A nanobody meeting a HIT domain-containing protein from an unclassified Frankia faces a chemically mixed site. Greasy and aromatic side chains lie among histidines, arginines and the polar backbone of loops. The problem is to cover the nonpolar patches without leaving polar groups buried and unpaired. Every structure and binding effect described here is computed, and nothing has been measured.

Target sequence: MRRYAGSVAFTPLNPATRGHTLVVPNRHHEGIWDVDRSTWQGLMGVVHLVAGKLRQELRPDGINIIQSTGEAATQTMFHLHVHLVPRYAGDAMGPIWPTREVHRASP

Starting nanobody: QVQLVETGGGLVQPGGSLRLSCTASGFTVSDQVMTWYRQAPGKQRELVAVIQPGDDGANYTDSVRGRFTISRDNTKNMVYLQMNSLKPEDTAVYYCNVFANSSWGQGTQVTVSS

Predicted complex (target, then binder):
Amino acid sequence: MRRYAGSVAFTPLNPATRGHTLVVPNRHHEGIWDVDRSTWQGLMGVVHLVAGKLRQELRPDGINIIQSTGEAATQTMFHLHVHLVPRYAGDAMGPIWPTREVHRASP
Amino acid sequence: QVQLVETGGGLVQPGGSLRLSCTASGFTVSDQVMTWYRQAPGKQRELVAVIQPGDDGANYTDSVRGRFTISRDNTKNMVYLQMNSLKPEDTAVYYCNVFANSSWGQGTQVTVSS
């Protein structure tokens, strides 16, 4: 766990990939609809900083930055959080976009 | 193996108090964001309280702010929810969890009725 101005960053219990990090604001908001712009900007500043540290330390092949608001976006924790998910070729997370229902005709 | 066991629920009159306990095993509560959720019959599970790792920073949904207090005892690896000034609307099964964990315990029933 690391503290930043207005936020904390920590590793979830069941990381999707090596280095998966959550950034959570100190004050409670459910999602993007409830957070004021200034708090959101501060949170994104921390996310950007943490992403740079992950790149330097882990040298992933890519990174996903994911914020989900609402059940339709698969939100299950109704306290605003941002996932930083370092990606590696062949990792267990797989694609984040649908492939089977949209690309059923592929070779 | 991560396990969370909720206890301390029961039947209580409006205005009464209960203290819920969450016994955690398989991880250290002081290193994680810990939460309490509740689910009333026919409703979606909703967040009640959250406590930050390391410094006891706590936050609450508006409906319980000022009445409920989340805390933890790191030496016992436990999380608590002190519920005061209980209302019939607080009737639900209460669950503790670690942040972003998809597995749930059985929960503990709280019933507020005269």

Numbering runs sequentially along each chain, not by an antibody scheme. Target residues are always marked as such, and the rest belong to the nanobody, whose binding loops are CDR1, CDR2 and CDR3. Each mutant is compared with the parent, the best design up to that point, and its swaps are carried forward only if it becomes the new parent.

## Mutant 1: Q52S

What happens when Q52S shortens a polar side chain in CDR2?

Result: Predicted affinity is essentially unchanged. Q52 rests against target V8, whereas serine only grazes it, so that contact appears to contribute little here. The starting design remains the parent.

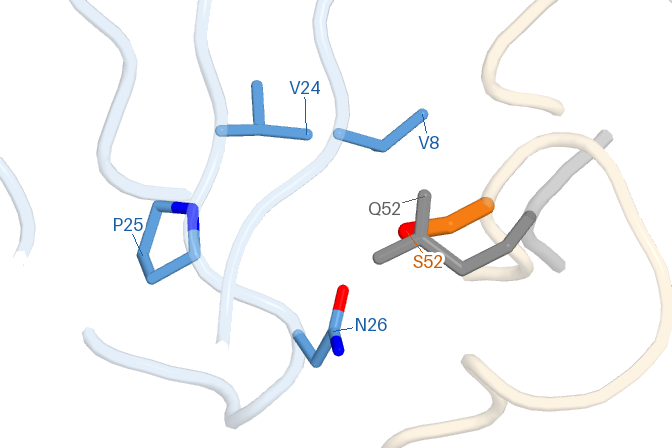
Q52S beside target V8, V24, P25 and N26, with the old side chain gray, the new one orange and target residues blue. These views use one predicted model apiece and draw its polar contacts as dashes; the text counts only contacts that most of the models share.

## Mutant 2: G54L and D55N

How does CDR2 respond to added bulk from G54L and a lost charge from D55N?

Result: The mutant scores level with the parent. G54 skims target M1 and R3, while leucine settles against target M1. Residue 55 only brushes target R3 in either form. The extra nonpolar contact brings no net benefit, and neither swap is kept.

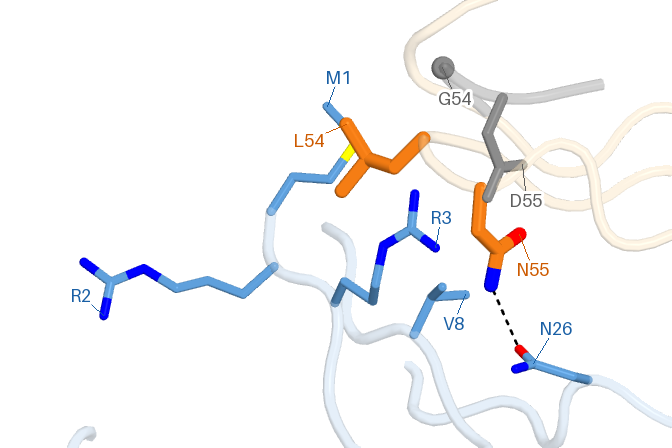
G54L and D55N with target M1, R2, R3, V8 and N26.

## Mutant 3: F27V and D55Y

What follows when F27V removes a ring from CDR1 and D55Y adds one to CDR2?

Result: Predicted affinity decreases, and both swaps are dropped. In the parent, F27 lies against target L13 and D55 lightly touches target R3. The mutant cannot be placed reliably, so its contacts are unknown. Valine may be too short to cover the leucine, but either swap could be responsible.

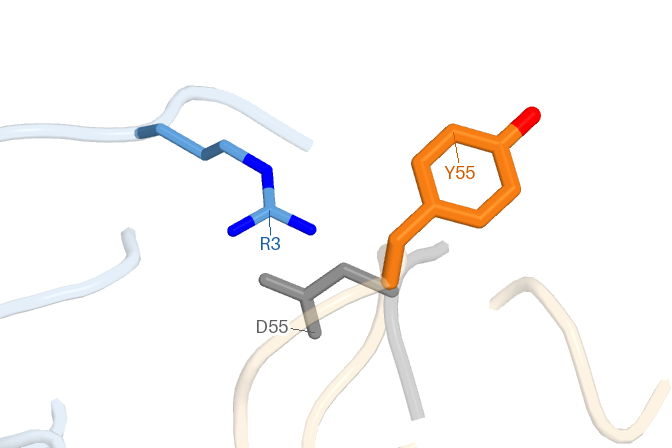
D55Y with target R3.

## Mutant 4: G54Y

What does G54Y do by putting an aromatic ring in CDR2?

Result: Predicted affinity holds steady, so the parent stays. Tyrosine turns glycine's faint contacts with target M1 and R3 into real packing. As with leucine, filling this space earns nothing, perhaps because those long target side chains are flexible.

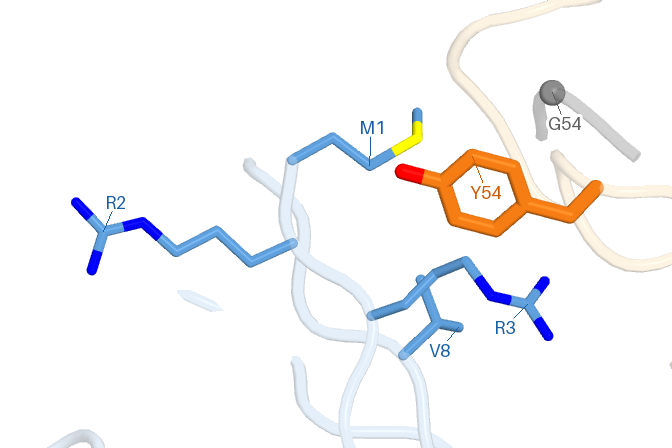
G54Y with target M1, R2, R3 and V8.

## Mutant 5: V33I

Does the extra carbon of V33I matter in CDR1?

Result: This mutant scores about the same as the parent and is set aside. Isoleucine keeps valine's contact with target F10 and also reaches target V24 and M77, while Q52 gains a hydrogen bond to the backbone of target P25. However, F99 in CDR3 loses contact with target F10, V24 and H79. The two nanobody side chains may be competing for space.

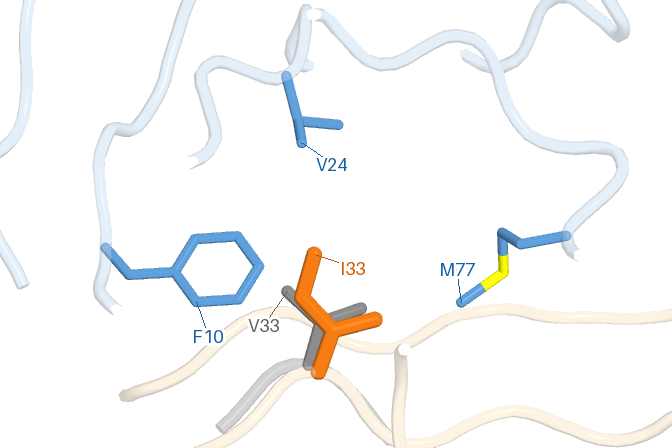
V33I with target F10, V24 and M77.

## Mutant 6: Q52A and F99Y

How does the design fare with Q52A in CDR2 and F99Y in CDR3?

Result: It scores below the parent, which is retained. Originally Q52 meets target V8, and F99 nestles among target F10, L22, V24, M77, H79 and H81. The mutant's binding arrangement is uncertain. Since serine is tolerated at 52, suspicion falls on tyrosine's hydroxyl entering a largely nonpolar pocket, though the paired swaps leave this unproven.

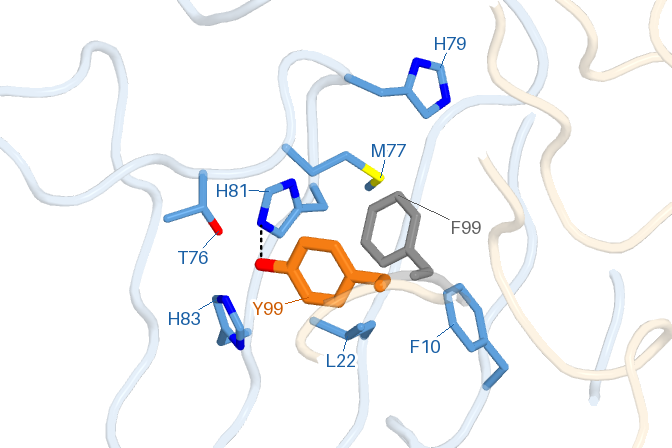
F99Y with target F10, L22, T76, M77, H79, H81 and H83.

## Mutant 7: Q32E

What is the effect of Q32E, which gives CDR1 a charge with little change in shape?

Result: The swap decreases predicted affinity and is discarded. Q32 lies against target L13, but no dependable complex emerges with glutamate. A carboxylate is costly to bury beside leucine and cannot donate hydrogen bonds as an amide does, and either could explain the loss.

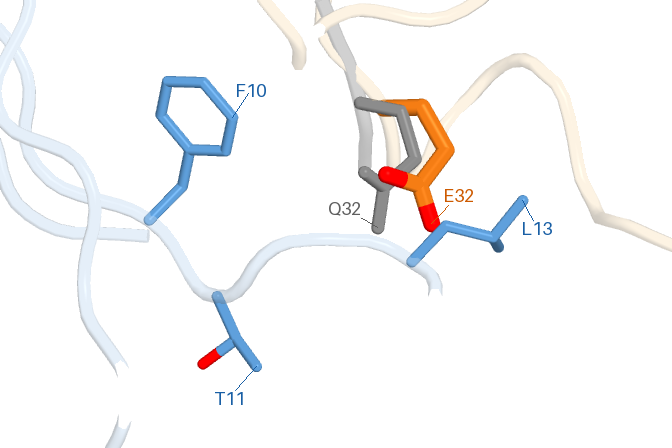
Q32E with target F10, T11 and L13.

## Mutant 8: G57T

What happens when G57T adds a small, branched side chain to CDR2?

Result: Predicted affinity increases, making this the new parent. Glycine has no consistent partner, while threonine brushes target R3 and N26. Q52 gains a hydrogen bond to the backbone of target P25, and F99 loses contact with target V24. Both shifts also occur with V33I, so the contacts do not clearly explain the gain. Threonine may steady the loop.

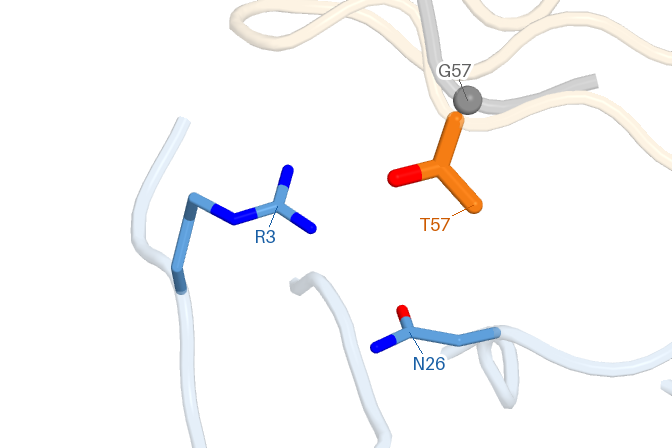
G57T with target R3 and N26.

## Mutant 9: D31E

What comes of lengthening an acidic side chain in CDR1 with D31E?

Result: There is no appreciable change in predicted affinity. Either acid only skims target F10, suggesting a peripheral position. Elsewhere, P53 gains contact with target V8 and Q52 loses a hydrogen bond to target N26. D31 stays.

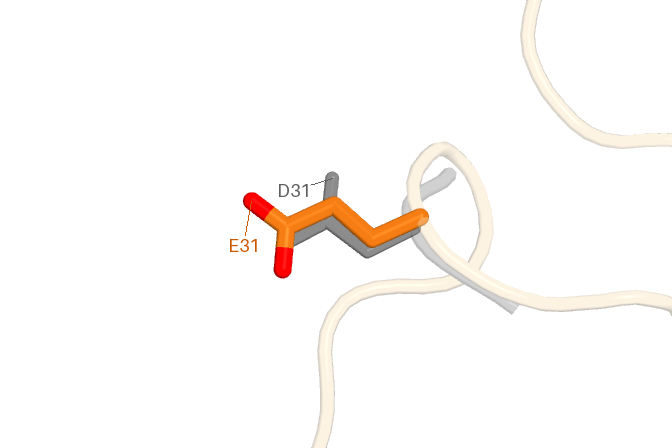
D31E, with no target residue close enough to draw.

## Mutant 10: V33A and N97L

How do V33A in CDR1 and N97L in CDR3 act together?

Result: The pair scores above the parent, and both swaps are carried forward. Alanine still contacts target F10, as valine does, and neither residue at 97 touches the target consistently. P53 now meets target V8 and F10, and F99 regains target V24. Alanine may let its neighbors sit closer, or leucine may support CDR3 from within, but their contributions cannot be separated.

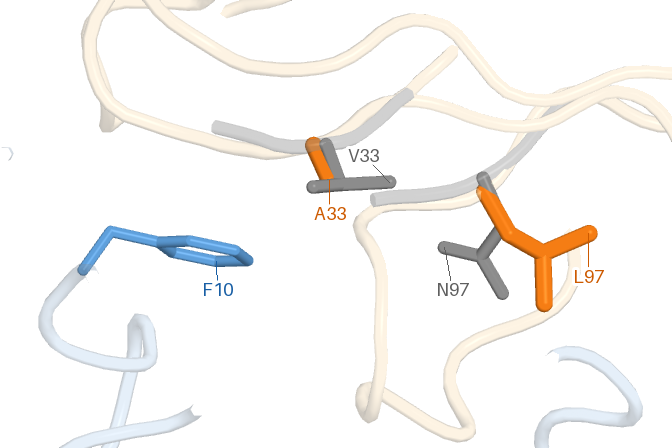
V33A and N97L with target F10.

## Mutant 11: Q52Y

What happens when Q52Y replaces an amide in CDR2 with an aromatic ring?

Result: Predicted affinity stays about level, and Q52 is retained. Glutamine contacts target V8 and hydrogen-bonds to target N26 and the backbone of target P25. Tyrosine instead covers target V8, F10 and V24 and hydrogen-bonds to target H79, while T57 gains packing and a hydrogen bond with target R3. Against this, Q32 loses its bond to the backbone of target T11, V50 leaves target H79, and P53 leaves target V8. Gains and losses appear to cancel.

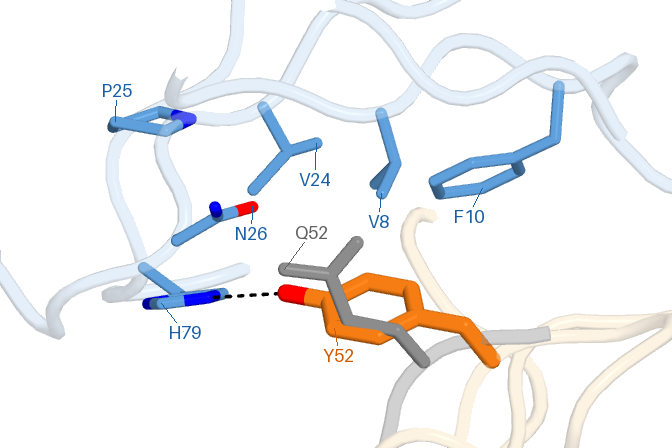
Q52Y with target V8, F10, V24, P25, N26 and H79.

## Mutant 12: N101S

Does N101S, a smaller polar residue in CDR3, change anything?

Result: The mutant scores alongside the parent and is not adopted. Asparagine grazes target L13 and N14, while serine makes no lasting contact. Those glancing touches seem dispensable.

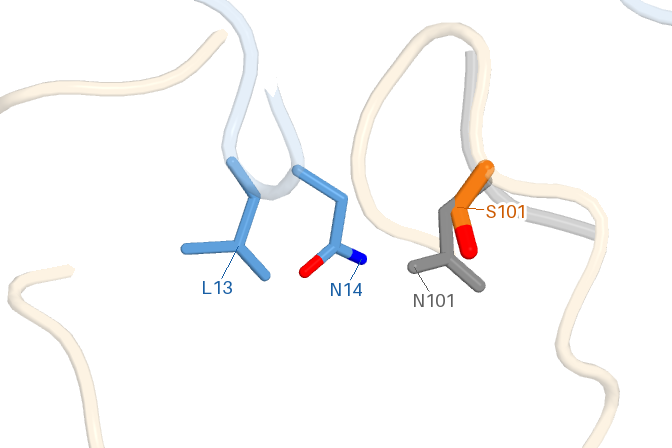
N101S with target L13 and N14.

## Mutant 13: F27V

What does F27V do to CDR1 on its own?

Result: Predicted affinity decreases sharply, so F27 stays. Phenylalanine covers target L13, whereas the valine mutant has no trustworthy placement. The ring probably supplies nonpolar reach that valine lacks, and may also shape CDR1. This swap could therefore account for the loss in mutant 3.

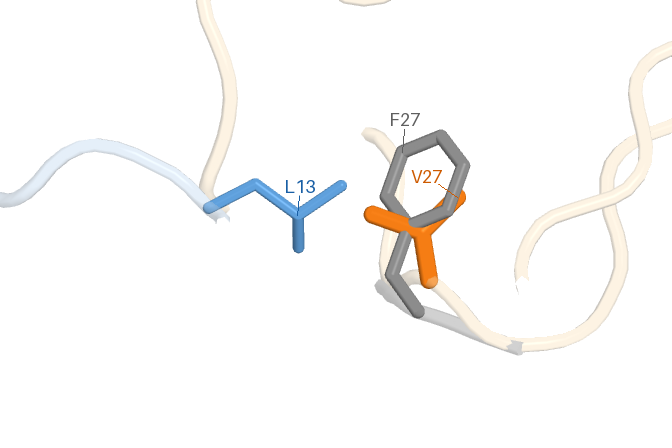
F27V laid onto the parent's pose, with target L13.

## Mutant 14: D31L

What if D31L exchanges a charge in CDR1 for a nonpolar side chain?

Result: Predicted affinity hardly moves. Aspartate skims target F10 and T11, and leucine skims only target F10. The greasy side chain apparently finds little to bury itself against, and the parent stands.

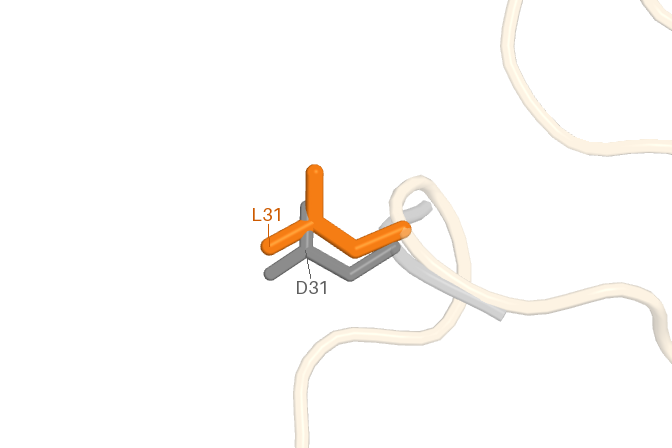
D31L, with no target residue near enough to show.

## Mutant 15: Q32G

How does CDR1 respond when Q32G removes a side chain entirely?

Result: The mutant scores far below the parent and is dropped. Q32 lies against target L13 and hydrogen-bonds to the backbone of target T11 and L13. Glycine only brushes target L13, and the nanobody binds in a different pose. Together with Q32E, this suggests that the neutral amide helps anchor the nanobody to this target loop.

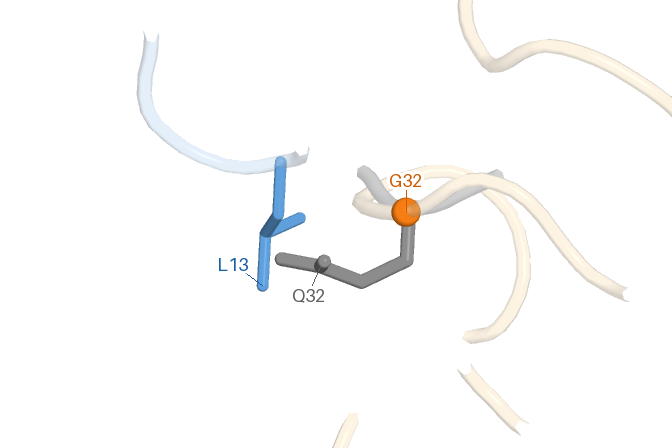
Q32G with target L13, the parent laid onto the new pose.

## Mutant 16: D31F and T35D

What follows when D31F adds a ring and T35D adds an acid, both in CDR1?

Result: A large decrease in predicted affinity rules out the pair. Phenylalanine at 31 only grazes target F10, much as aspartate does. At 35, threonine's packing against target M77 gives way to a hydrogen bond from aspartate to target H79. Because 31 tolerates other swaps, a charge buried at 35 is the likelier cause, though it is not tested alone.

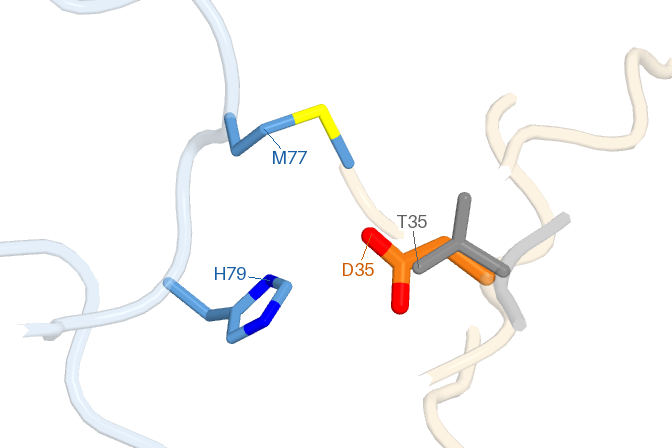
T35D with target M77 and H79.

## Mutant 17: N59S

What is the effect of trimming a polar CDR2 residue with N59S?

Result: Predicted affinity increases greatly, and this mutant becomes the parent. Like asparagine, serine hydrogen-bonds to the backbone of target N26 and rests against target R27 and H28, but it gives up a bond to the backbone of target H28. Meanwhile Q52 gains packing and a backbone hydrogen bond with target V24. The shorter side chain may let CDR2 seat more snugly.

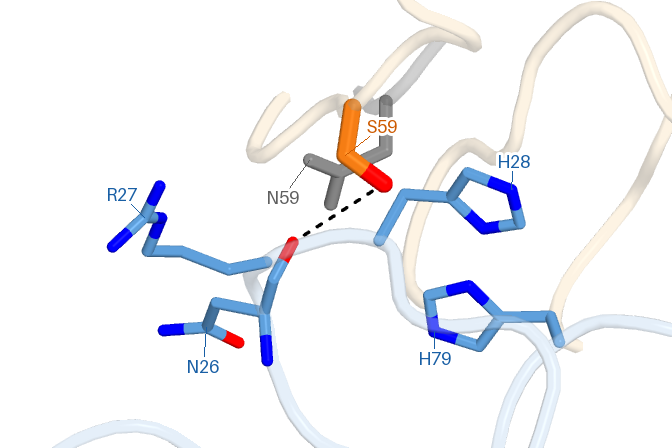
N59S with target N26, R27, H28 and H79.

## Mutant 18: D31L

How does D31L in CDR1 behave in a parent carrying S59?

Result: Again the two designs score about equally, and D31 remains. Aspartate's light touches on target F10 and T11 become leucine's light touch on target F10. This position still seems indifferent to charge.

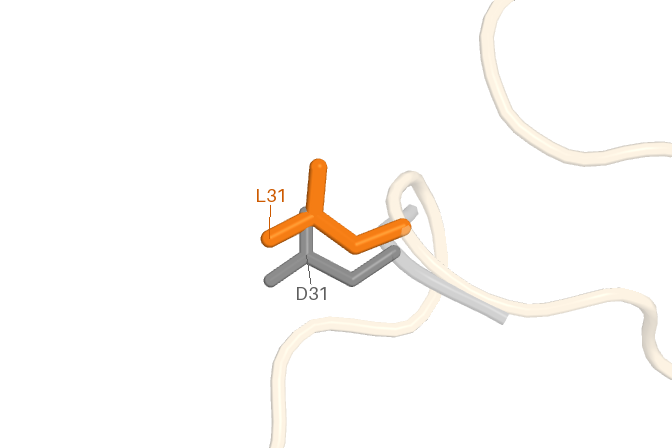
D31L in the S59 parent, with no target residue within drawing range.

## Mutant 19: F99Q

What happens when F99Q replaces a ring in CDR3 with a flexible amide?

Result: The mutant falls far below the parent in predicted affinity and is rejected. F99 fits among target V24, M77, H79 and H81, while glutamine gives up this packing and hydrogen-bonds to the backbone of target L13. S59 also shifts its backbone bond from target N26 to target H28. A polar bond seems a poor substitute for a filled pocket, consistent with the loss in the F99Y pair.

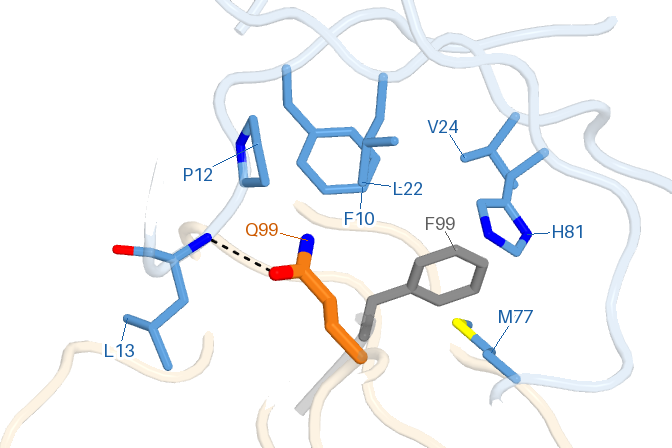
F99Q with target F10, P12, L13, L22, V24, M77 and H81.

## The final design

The best design overall is mutant 17, carrying V33A, G57T, N59S and N97L. Its predicted affinity is far above that of the starting nanobody, and its interface is modelled with confidence.

Final nanobody: QVQLVETGGGLVQPGGSLRLSCTASGFTVSDQAMTWYRQAPGKQRELVAVIQPGDDTASYTDSVRGRFTISRDNTKNMVYLQMNSLKPEDTAVYYCLVFANSSWGQGTQVTVSS

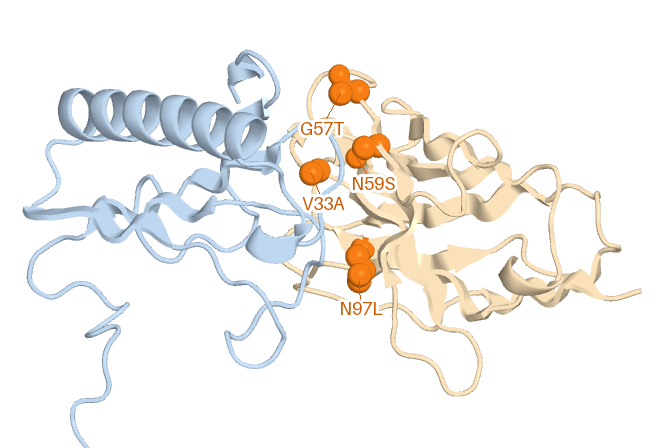
The final complex, with the target pale blue, the nanobody pale orange and the side chains that differ from the start as orange spheres.

## What this target wants

The predictions favor phenylalanine at 99, filling the pocket of target V24, M77, H79 and H81, and at 27, covering target L13 alongside V2 and V98. They favor glutamine at 32, which combines nonpolar contact with a hydrogen bond to the backbone of target T11. T35 and framework Y37 cover target M77, with Y37 also bonding to the backbone of target T76 and F78.

In CDR2, the predictions favor small polar residues: serine at 59, against the loop from target N26 to H28, and threonine at 57, beside target N26. Alanine at 33 and leucine at 97 are favored as a pair. Positions 31, 52, 54 and 101 tolerate the single swaps tried, and extra contacts at 52 or 54 bring no predicted gain.

The predictions argue against shrinking the ring at 27, making 99 polar, and charging or removing the side chain at 32. Less certainly, they also disfavor an acid at 35, even one that forms a new hydrogen bond.